Side-chain changes in a minibinder against A8XHQ1

The starting design is a minibinder of 110 residues that lays its first helix against a helix of the target, the protein with UniProt accession A8XHQ1, and sets its second strand beside a target strand.

Target sequence: MVQIWQMEPYPCGDPRLPHHLFPPKKITPDELSKRTGTLYWKLDTLDQVALAKRLTTLKLEHNFKKEDIFTLDAETTANFDDKIEELFEESSVPFEQARMIIEGSAYYDVEDKNGQWVRIFCEYGDLILIPSNTCFRFTTTPKNFVKMRRFYKEEEGN

Starting design: SKTYRIEIRIEFDSPLEALQLAEIFMIKLVNLTRKHGLKYRAEQRTTENGKIEYRFEIEGVSEEVARLIAELIRAYFPDAKVTIRKEGDGKLSPEEIKELAELILKEIEE

Backbone model:
Amino acid sequence: MVQIWQMEPYPCGDPRLPHHLFPPKKITPDELSKRTGTLYWKLDTLDQVALAKRLTTLKLEHNFKKEDIFTLDAETTANFDDKIEELFEESSVPFEQARMIIEGSAYYDVEDKNGQWVRIFCEYGDLILIPSNTCFRFTTTPKNFVKMRRFYKEEEGN
Amino acid sequence: SKTYRIEIRIEFDSPLEALQLAEIFMIKLVNLTRKHGLKYRAEQRTTENGKIEYRFEIEGVSEEVARLIAELIRAYFPDAKVTIRKEGDGKLSPEEIKELAELILKEIEE
């Protein structure tokens, strides 16, 4: 089951730590969607035909015309610490975007309409879709490694 | 042992069946690179003629993995363009480049 939790309001220290409330407040995918509009799927990576059909449908329904493979790895990524700091800066884009984790793990944080942050612990087979104009930020877990497929409607910088 | 950097370019029309085949190929290629601990990059774009182009770049490919990749290409995209570069110090000789290209193409044609 995917791990989603309410973030503490003023997270201090390393962003790659969990930063949950004490005690932790878990959030369901349905609650995530209602609060932030962010959608979640657990893909069946053992059934490659079903996986291919699901991803093709997702790309057609959301008009994703571009994709790439993104890797972030403390052992091989040049300037890893700078990149982690940059990726954790709060961002939003005027189009929806999707991410599928294919190796390692990452945190995606999304802000709801009340300014509260929800953290999604993304692992192998997890796919999220972040709606347009939703504030988000990204970091790895302490394993400092993630590889994911990123899906785009149009070229970045438009 | 020697390892190589392989670039694969695949261009196809975008009917639903072709898109599903291309996705199955991508999933299989990603699983192969994952099984062998390989680093790779992949991009998709729409060409000027309205076709879809996949571009894969895979690093650290052994001869064993090169054969497996060739089998996937033959099964799904026999007309794919493949470029091979040797990793490590120095340039490949023209003979080494020809031998590797012929190995991959030979596996594709079978």

On the binder's helix, Gln20 rests on target Thr56, Ile27 fits against target Gln48, Leu51 and Ala52, and Arg34 meets target Tyr124. Binder Glu23 lies against the target's Ala52 and Leu55 and forms salt bridges with its Lys59 and Arg149, close to its like-charged Glu67. On the binder's strand, Tyr40 contacts target Ile69. All structures here are computed, and each change in binding is a prediction rather than a measurement. Every variant is made from and compared with the best design so far, called the template.

What happens on changing binder methionine 26 to glutamine, arginine 34 to asparagine and alanine 42 to isoleucine? Predicted binding is essentially unchanged. Where Met26 only grazes target Arg149, Gln26 hydrogen-bonds to target Lys59 and Glu67. Position 34 trades target Tyr124 for Ile102 and hydrogen bonds to Lys147, and Ile42 pairs its backbone with that of target Glu67. The binder shifts, but the new contacts bring no net benefit, and the starting design remains the template.

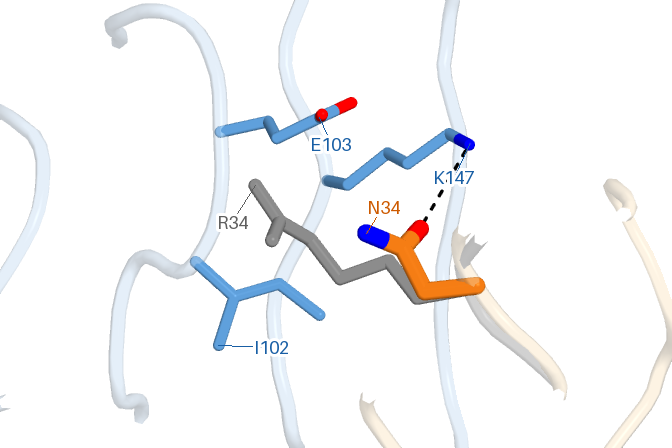
Arginine 34 to asparagine near target Ile102, Glu103 and Lys147, with the old binder laid onto the new pose, the old side chain gray, the new one orange and target residues blue. Each close-up shows one of several predicted models, with close polar atoms joined by dashes; a bond that most other predictions lack is treated as absent in the text.

How does the binder respond to glutamine 20 to methionine, isoleucine 24 to leucine and alanine 42 to valine? The set is predicted to improve binding greatly. As the pose shifts, position 20 leaves target Thr56 for Val49, Ala52 and Lys53, a largely nonpolar patch that plausibly suits methionine. Leu24 sits against target Ala52, which isoleucine hardly reaches. Val42 turns a glancing contact with target Glu67 into close packing and a backbone hydrogen bond, as between strands of a sheet. All three mutations enter the template.

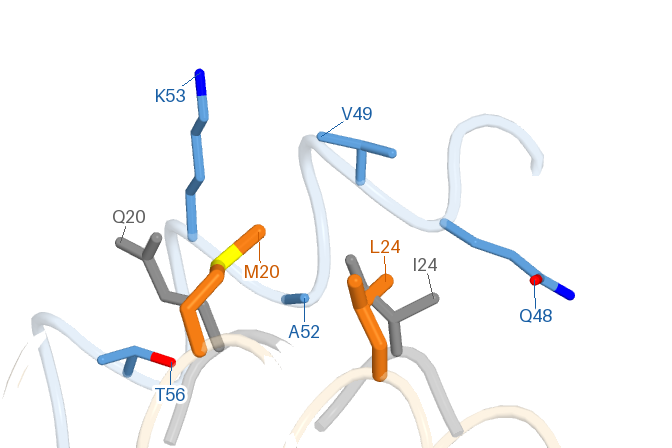
Glutamine 20 to methionine and isoleucine 24 to leucine, with target Gln48, Val49, Ala52, Lys53 and Thr56.

What does leucine 24 to serine do by itself? It is predicted to impair binding. The small, polar serine loses leucine's contact with target Ala52 and finds no lasting replacement, and the binder sits differently. This suggests that nonpolar bulk here helps seat the helix, so Leu24 stays.

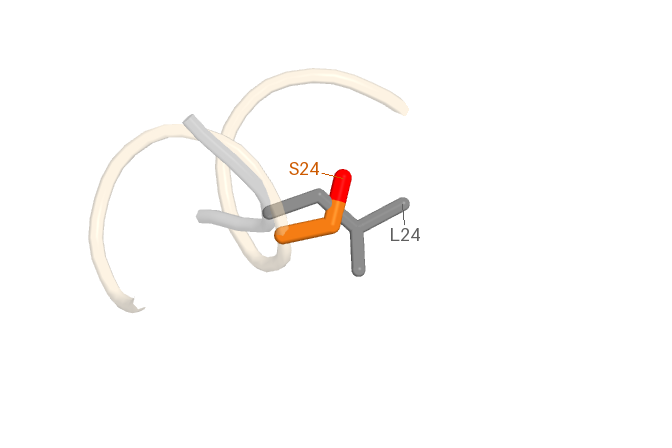
Leucine 24 to serine, with the old binder laid onto the new pose.

What follows from methionine 20 to glutamine, isoleucine 27 to arginine and valine 42 to alanine? Predicted binding is sharply reduced, and the template is kept. The binder can no longer be placed reliably, so only the old contacts offer clues. Met20 and Ile27 both grip the target's helix, while Val42 lies against target Glu67. A long, charged arginine probably fits poorly beside target Leu51 and Ala52, but its effect cannot be separated from the other two changes.

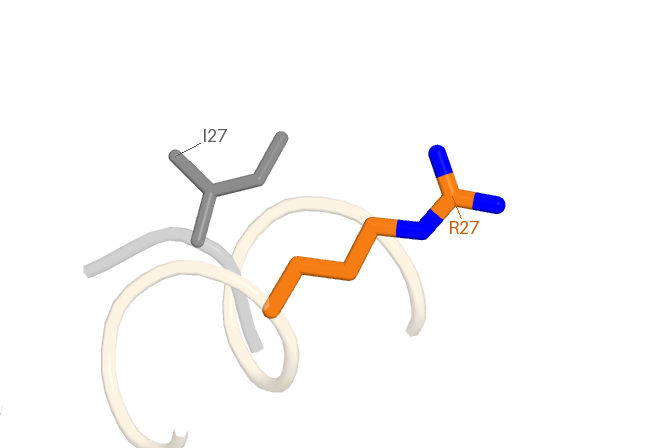
Isoleucine 27 to arginine, with the old binder superimposed on the new pose.

How does threonine 33 to valine fare? This mutation is predicted to be harmless, with no clear gain. Valine, similar in shape to threonine, preserves the backbone hydrogen bond to target Lys147 and adds contact with target Ile69. The hydroxyl seems dispensable, but the template stays as it is.

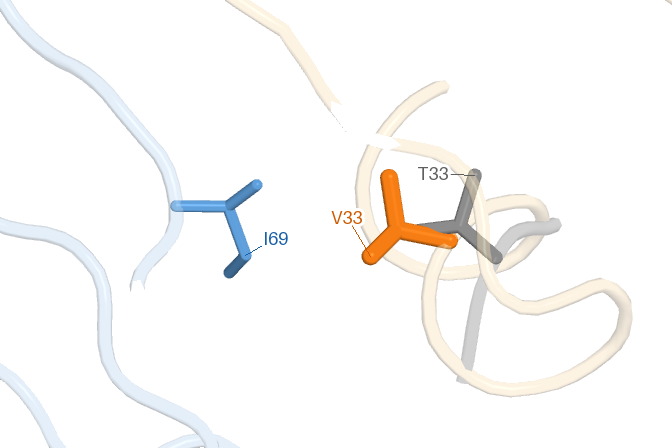
Threonine 33 to valine beside target Ile69.

And what of threonine 33 to alanine? Predicted binding is improved. Alanine gives up the hydrogen bond to target Lys147 and only brushes that residue and target Ile69, so the contacts do not explain the gain. Since valine makes no difference, small size may matter more here than the loss of polarity. Ala33 joins the template.

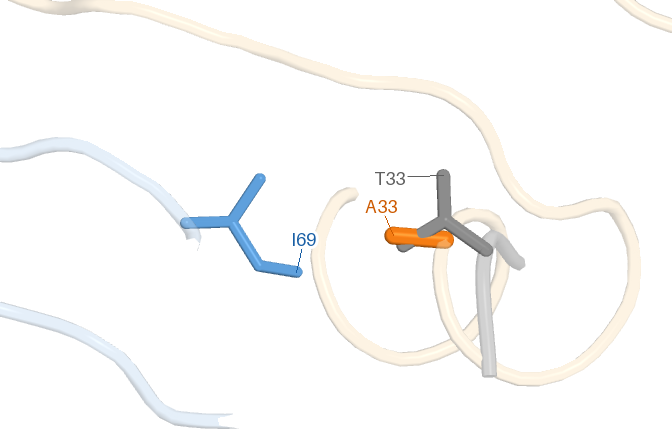
Threonine 33 to alanine beside target Ile69.

What comes of pairing glutamate 23 to tyrosine with asparagine 31 to tryptophan? Together they are predicted to be very harmful, and neither is kept. No trustworthy bound arrangement emerges. Tyrosine cannot replace the salt bridges from Glu23 to target Lys59 and Arg149, which is a likely cost. Asn31 has no stable target contact to lose, though a bulky tryptophan could cause trouble of its own.

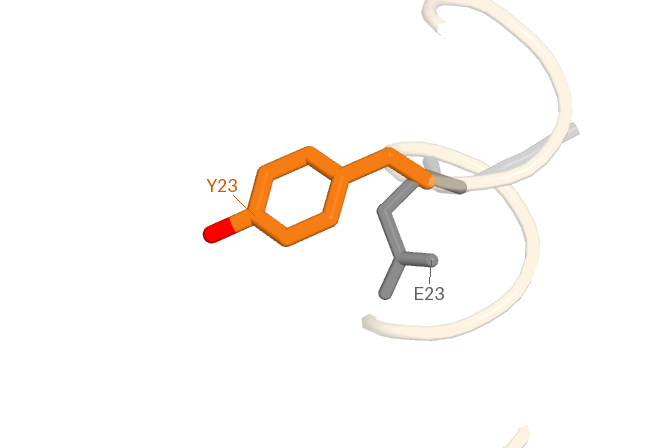
Glutamate 23 to tyrosine, with the old binder laid onto the new pose.

What is the effect of tyrosine 40 to histidine? This single mutation is predicted to impair binding severely. In the template, Tyr40 lies along target Glu67, Asp68 and Ile69, hydrogen-bonding to Glu67 and pairing its backbone with that of Ile69. Histidine touches target Ile69 and Lys147 but makes neither bond. The binder's helix also rearranges its contacts, with Val30 losing target Ile102 and Arg149 while Leu24 and Lys28 gain target Gln48. Tyrosine's longer reach and hydroxyl appear to help align the strands, and it stays.

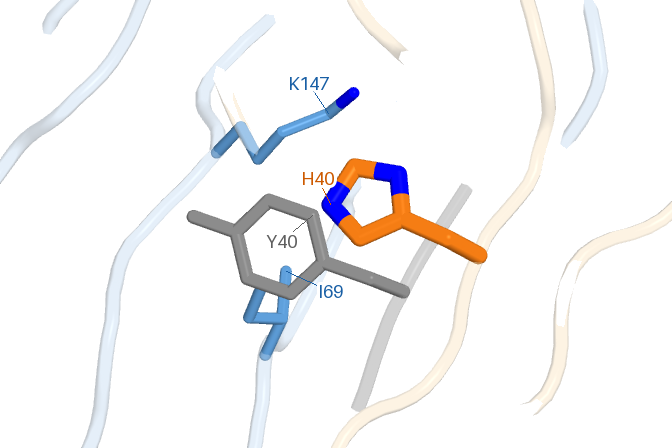
Tyrosine 40 to histidine near target Ile69 and Lys147, with the old binder overlaid on the new pose.

Where does asparagine 31 to glutamine lead? Predicted binding stays about the same. The longer amide just reaches target Gln48, whereas asparagine has no regular partner. Elsewhere, binder Arg34 gains a salt bridge with target Glu103, without evident benefit. The template keeps Asn31.

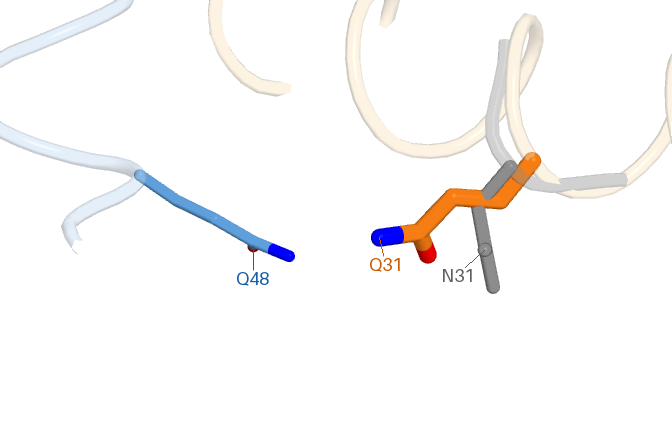
Asparagine 31 to glutamine beside target Gln48.

What if glutamate 23 to methionine accompanies tyrosine 40 to histidine? Predicted binding is greatly reduced, and the pair is set aside. The binder's position becomes uncertain. Methionine lacks the charge that links Glu23 to target Lys59 and Arg149, but His40 is very damaging alone, so this variant says little about position 23 itself.

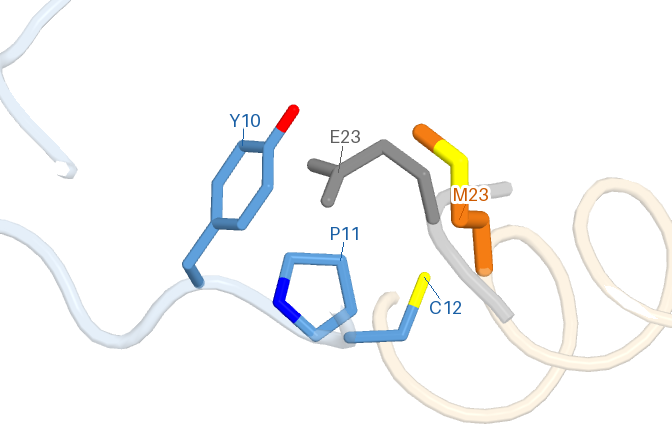
Glutamate 23 to methionine with target Tyr10, Pro11 and Cys12, the old binder laid onto the new pose.

How do asparagine 31 to glutamate and lysine 39 to threonine act together? They are predicted to be helpful. Glu31 hydrogen-bonds to target Gln48, giving a previously unengaged position a partner. Thr39, like the lysine before it, only skims target Ile69, while contact with target Asp68 passes from binder Tyr40 to Arg41. The new hydrogen bond is a plausible contributor, but neither mutation is tested alone. Both enter the template.

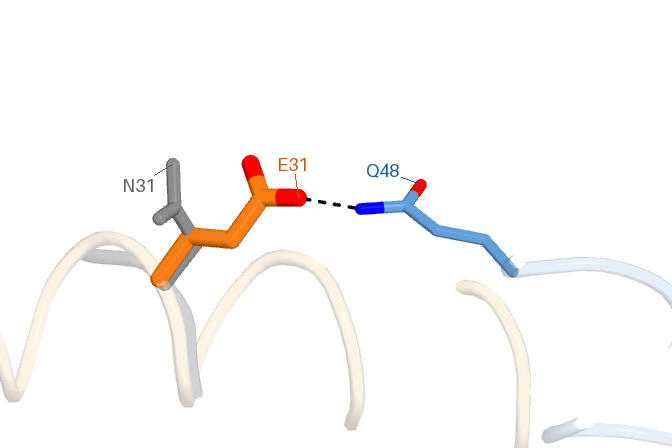
Asparagine 31 to glutamate beside target Gln48.

What results from glutamate 31 to leucine, arginine 41 to histidine and glutamine 44 to tyrosine? The combination is predicted to impair binding greatly. Leucine cannot keep the hydrogen bond to target Gln48, and binder Lys28 loses its bond to that residue too. Position 41 moves from target Asp68 to Lys66. Tyr44 retains glutamine's backbone pairing with target Lys65, spreads onto target Lys59, Phe64 and Lys66, and hydrogen-bonds to target Glu67. The losses at Gln48 may contribute, though the cause is not isolated. Despite the broader contact at position 44, the template stands.

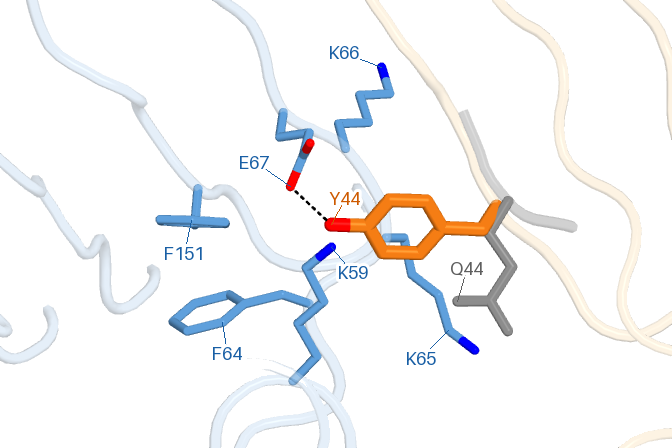
Glutamine 44 to tyrosine among target Lys59, Phe64, Lys65, Lys66, Glu67 and Phe151.

What about isoleucine 27 to valine with valine 42 to lysine? Predicted binding is little changed. Val27 meets the same target residues as isoleucine: Gln48, Leu51 and Ala52. Lys42 keeps the backbone pairing with target Glu67 and adds a salt bridge to it, but also approaches the positive target Lys59, and binder Glu31 loses its bond to target Gln48. Gains and losses may cancel, and neither mutation is carried forward.

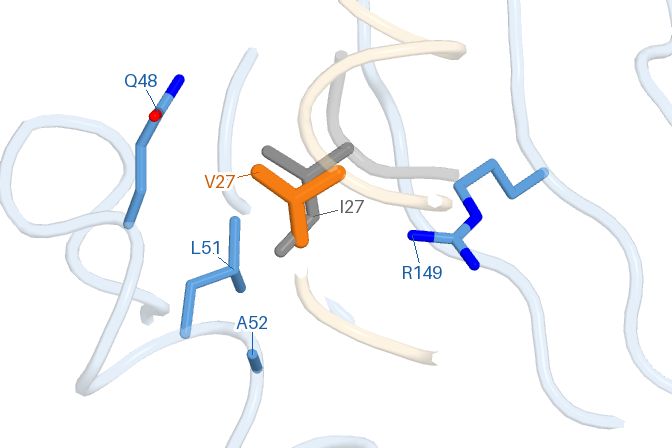
Isoleucine 27 to valine with target Gln48, Leu51, Ala52 and Arg149.

How does the design take glutamate 23 to aspartate with isoleucine 27 to serine? Predicted binding is reduced, so the template is retained. The shorter Asp23 keeps the salt bridge to target Lys59 and gains hydrogen bonds to target Thr56, but no longer bridges to target Arg149. Ser27 exchanges isoleucine's nonpolar contacts for a hydrogen bond to target Gln48, while binder Lys28 and Glu31 lose theirs. Either shortened side chain could be responsible.

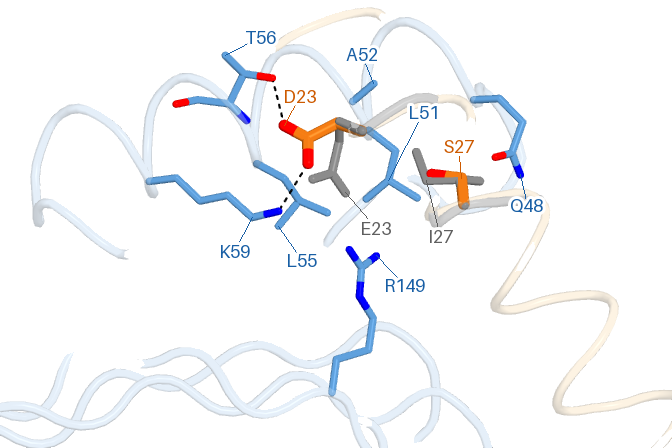
Glutamate 23 to aspartate and isoleucine 27 to serine, with target Gln48, Leu51, Ala52, Leu55, Thr56, Lys59 and Arg149.

The best design overall differs from the start by Met20, Leu24, Glu31, Ala33, Thr39 and Val42. Its predicted binding is greatly improved, and its interface is modelled with confidence.

Its sequence is: SKTYRIEIRIEFDSPLEALMLAELFMIKLVELARKHGLTYRVEQRTTENGKIEYRFEIEGVSEEVARLIAELIRAYFPDAKVTIRKEGDGKLSPEEIKELAELILKEIEE

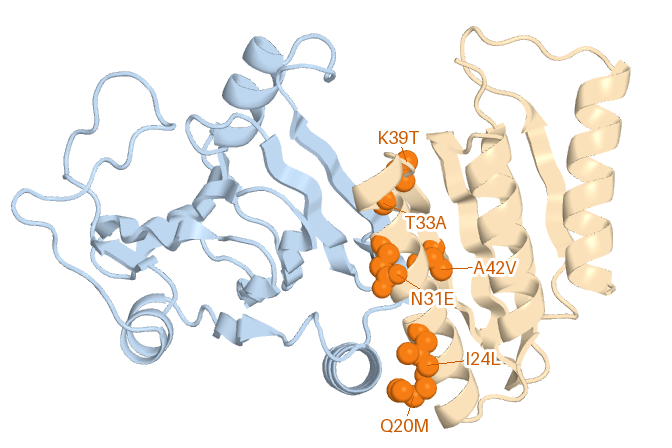
The whole final complex, with the target pale blue, the binder pale orange and the side chains that differ from the start as orange spheres.

Against this target, the predictions favor a binder helix that covers the patch around target Ala52 with nonpolar side chains: methionine at 20, leucine at 24 and isoleucine, or perhaps valine, at 27. Polar residues flank them, with Glu23 reaching both target Lys59 and Arg149, and Lys28 and Glu31 bonding to target Gln48. At binder position 33, alanine is preferred to threonine or valine.

The predictions also favor a binder strand whose positions 40, 42 and 44 pair with the backbone of target Ile69, Glu67 and Lys65. Tyrosine at 40 is the clearest side-chain preference, whereas valine, isoleucine and lysine all allow the pairing at 42. The changes to avoid are histidine at 40 and serine at 24 and, less certainly because they appear only in combinations, replacing Glu23, making position 27 polar or charged, or putting a large nonpolar residue at 31.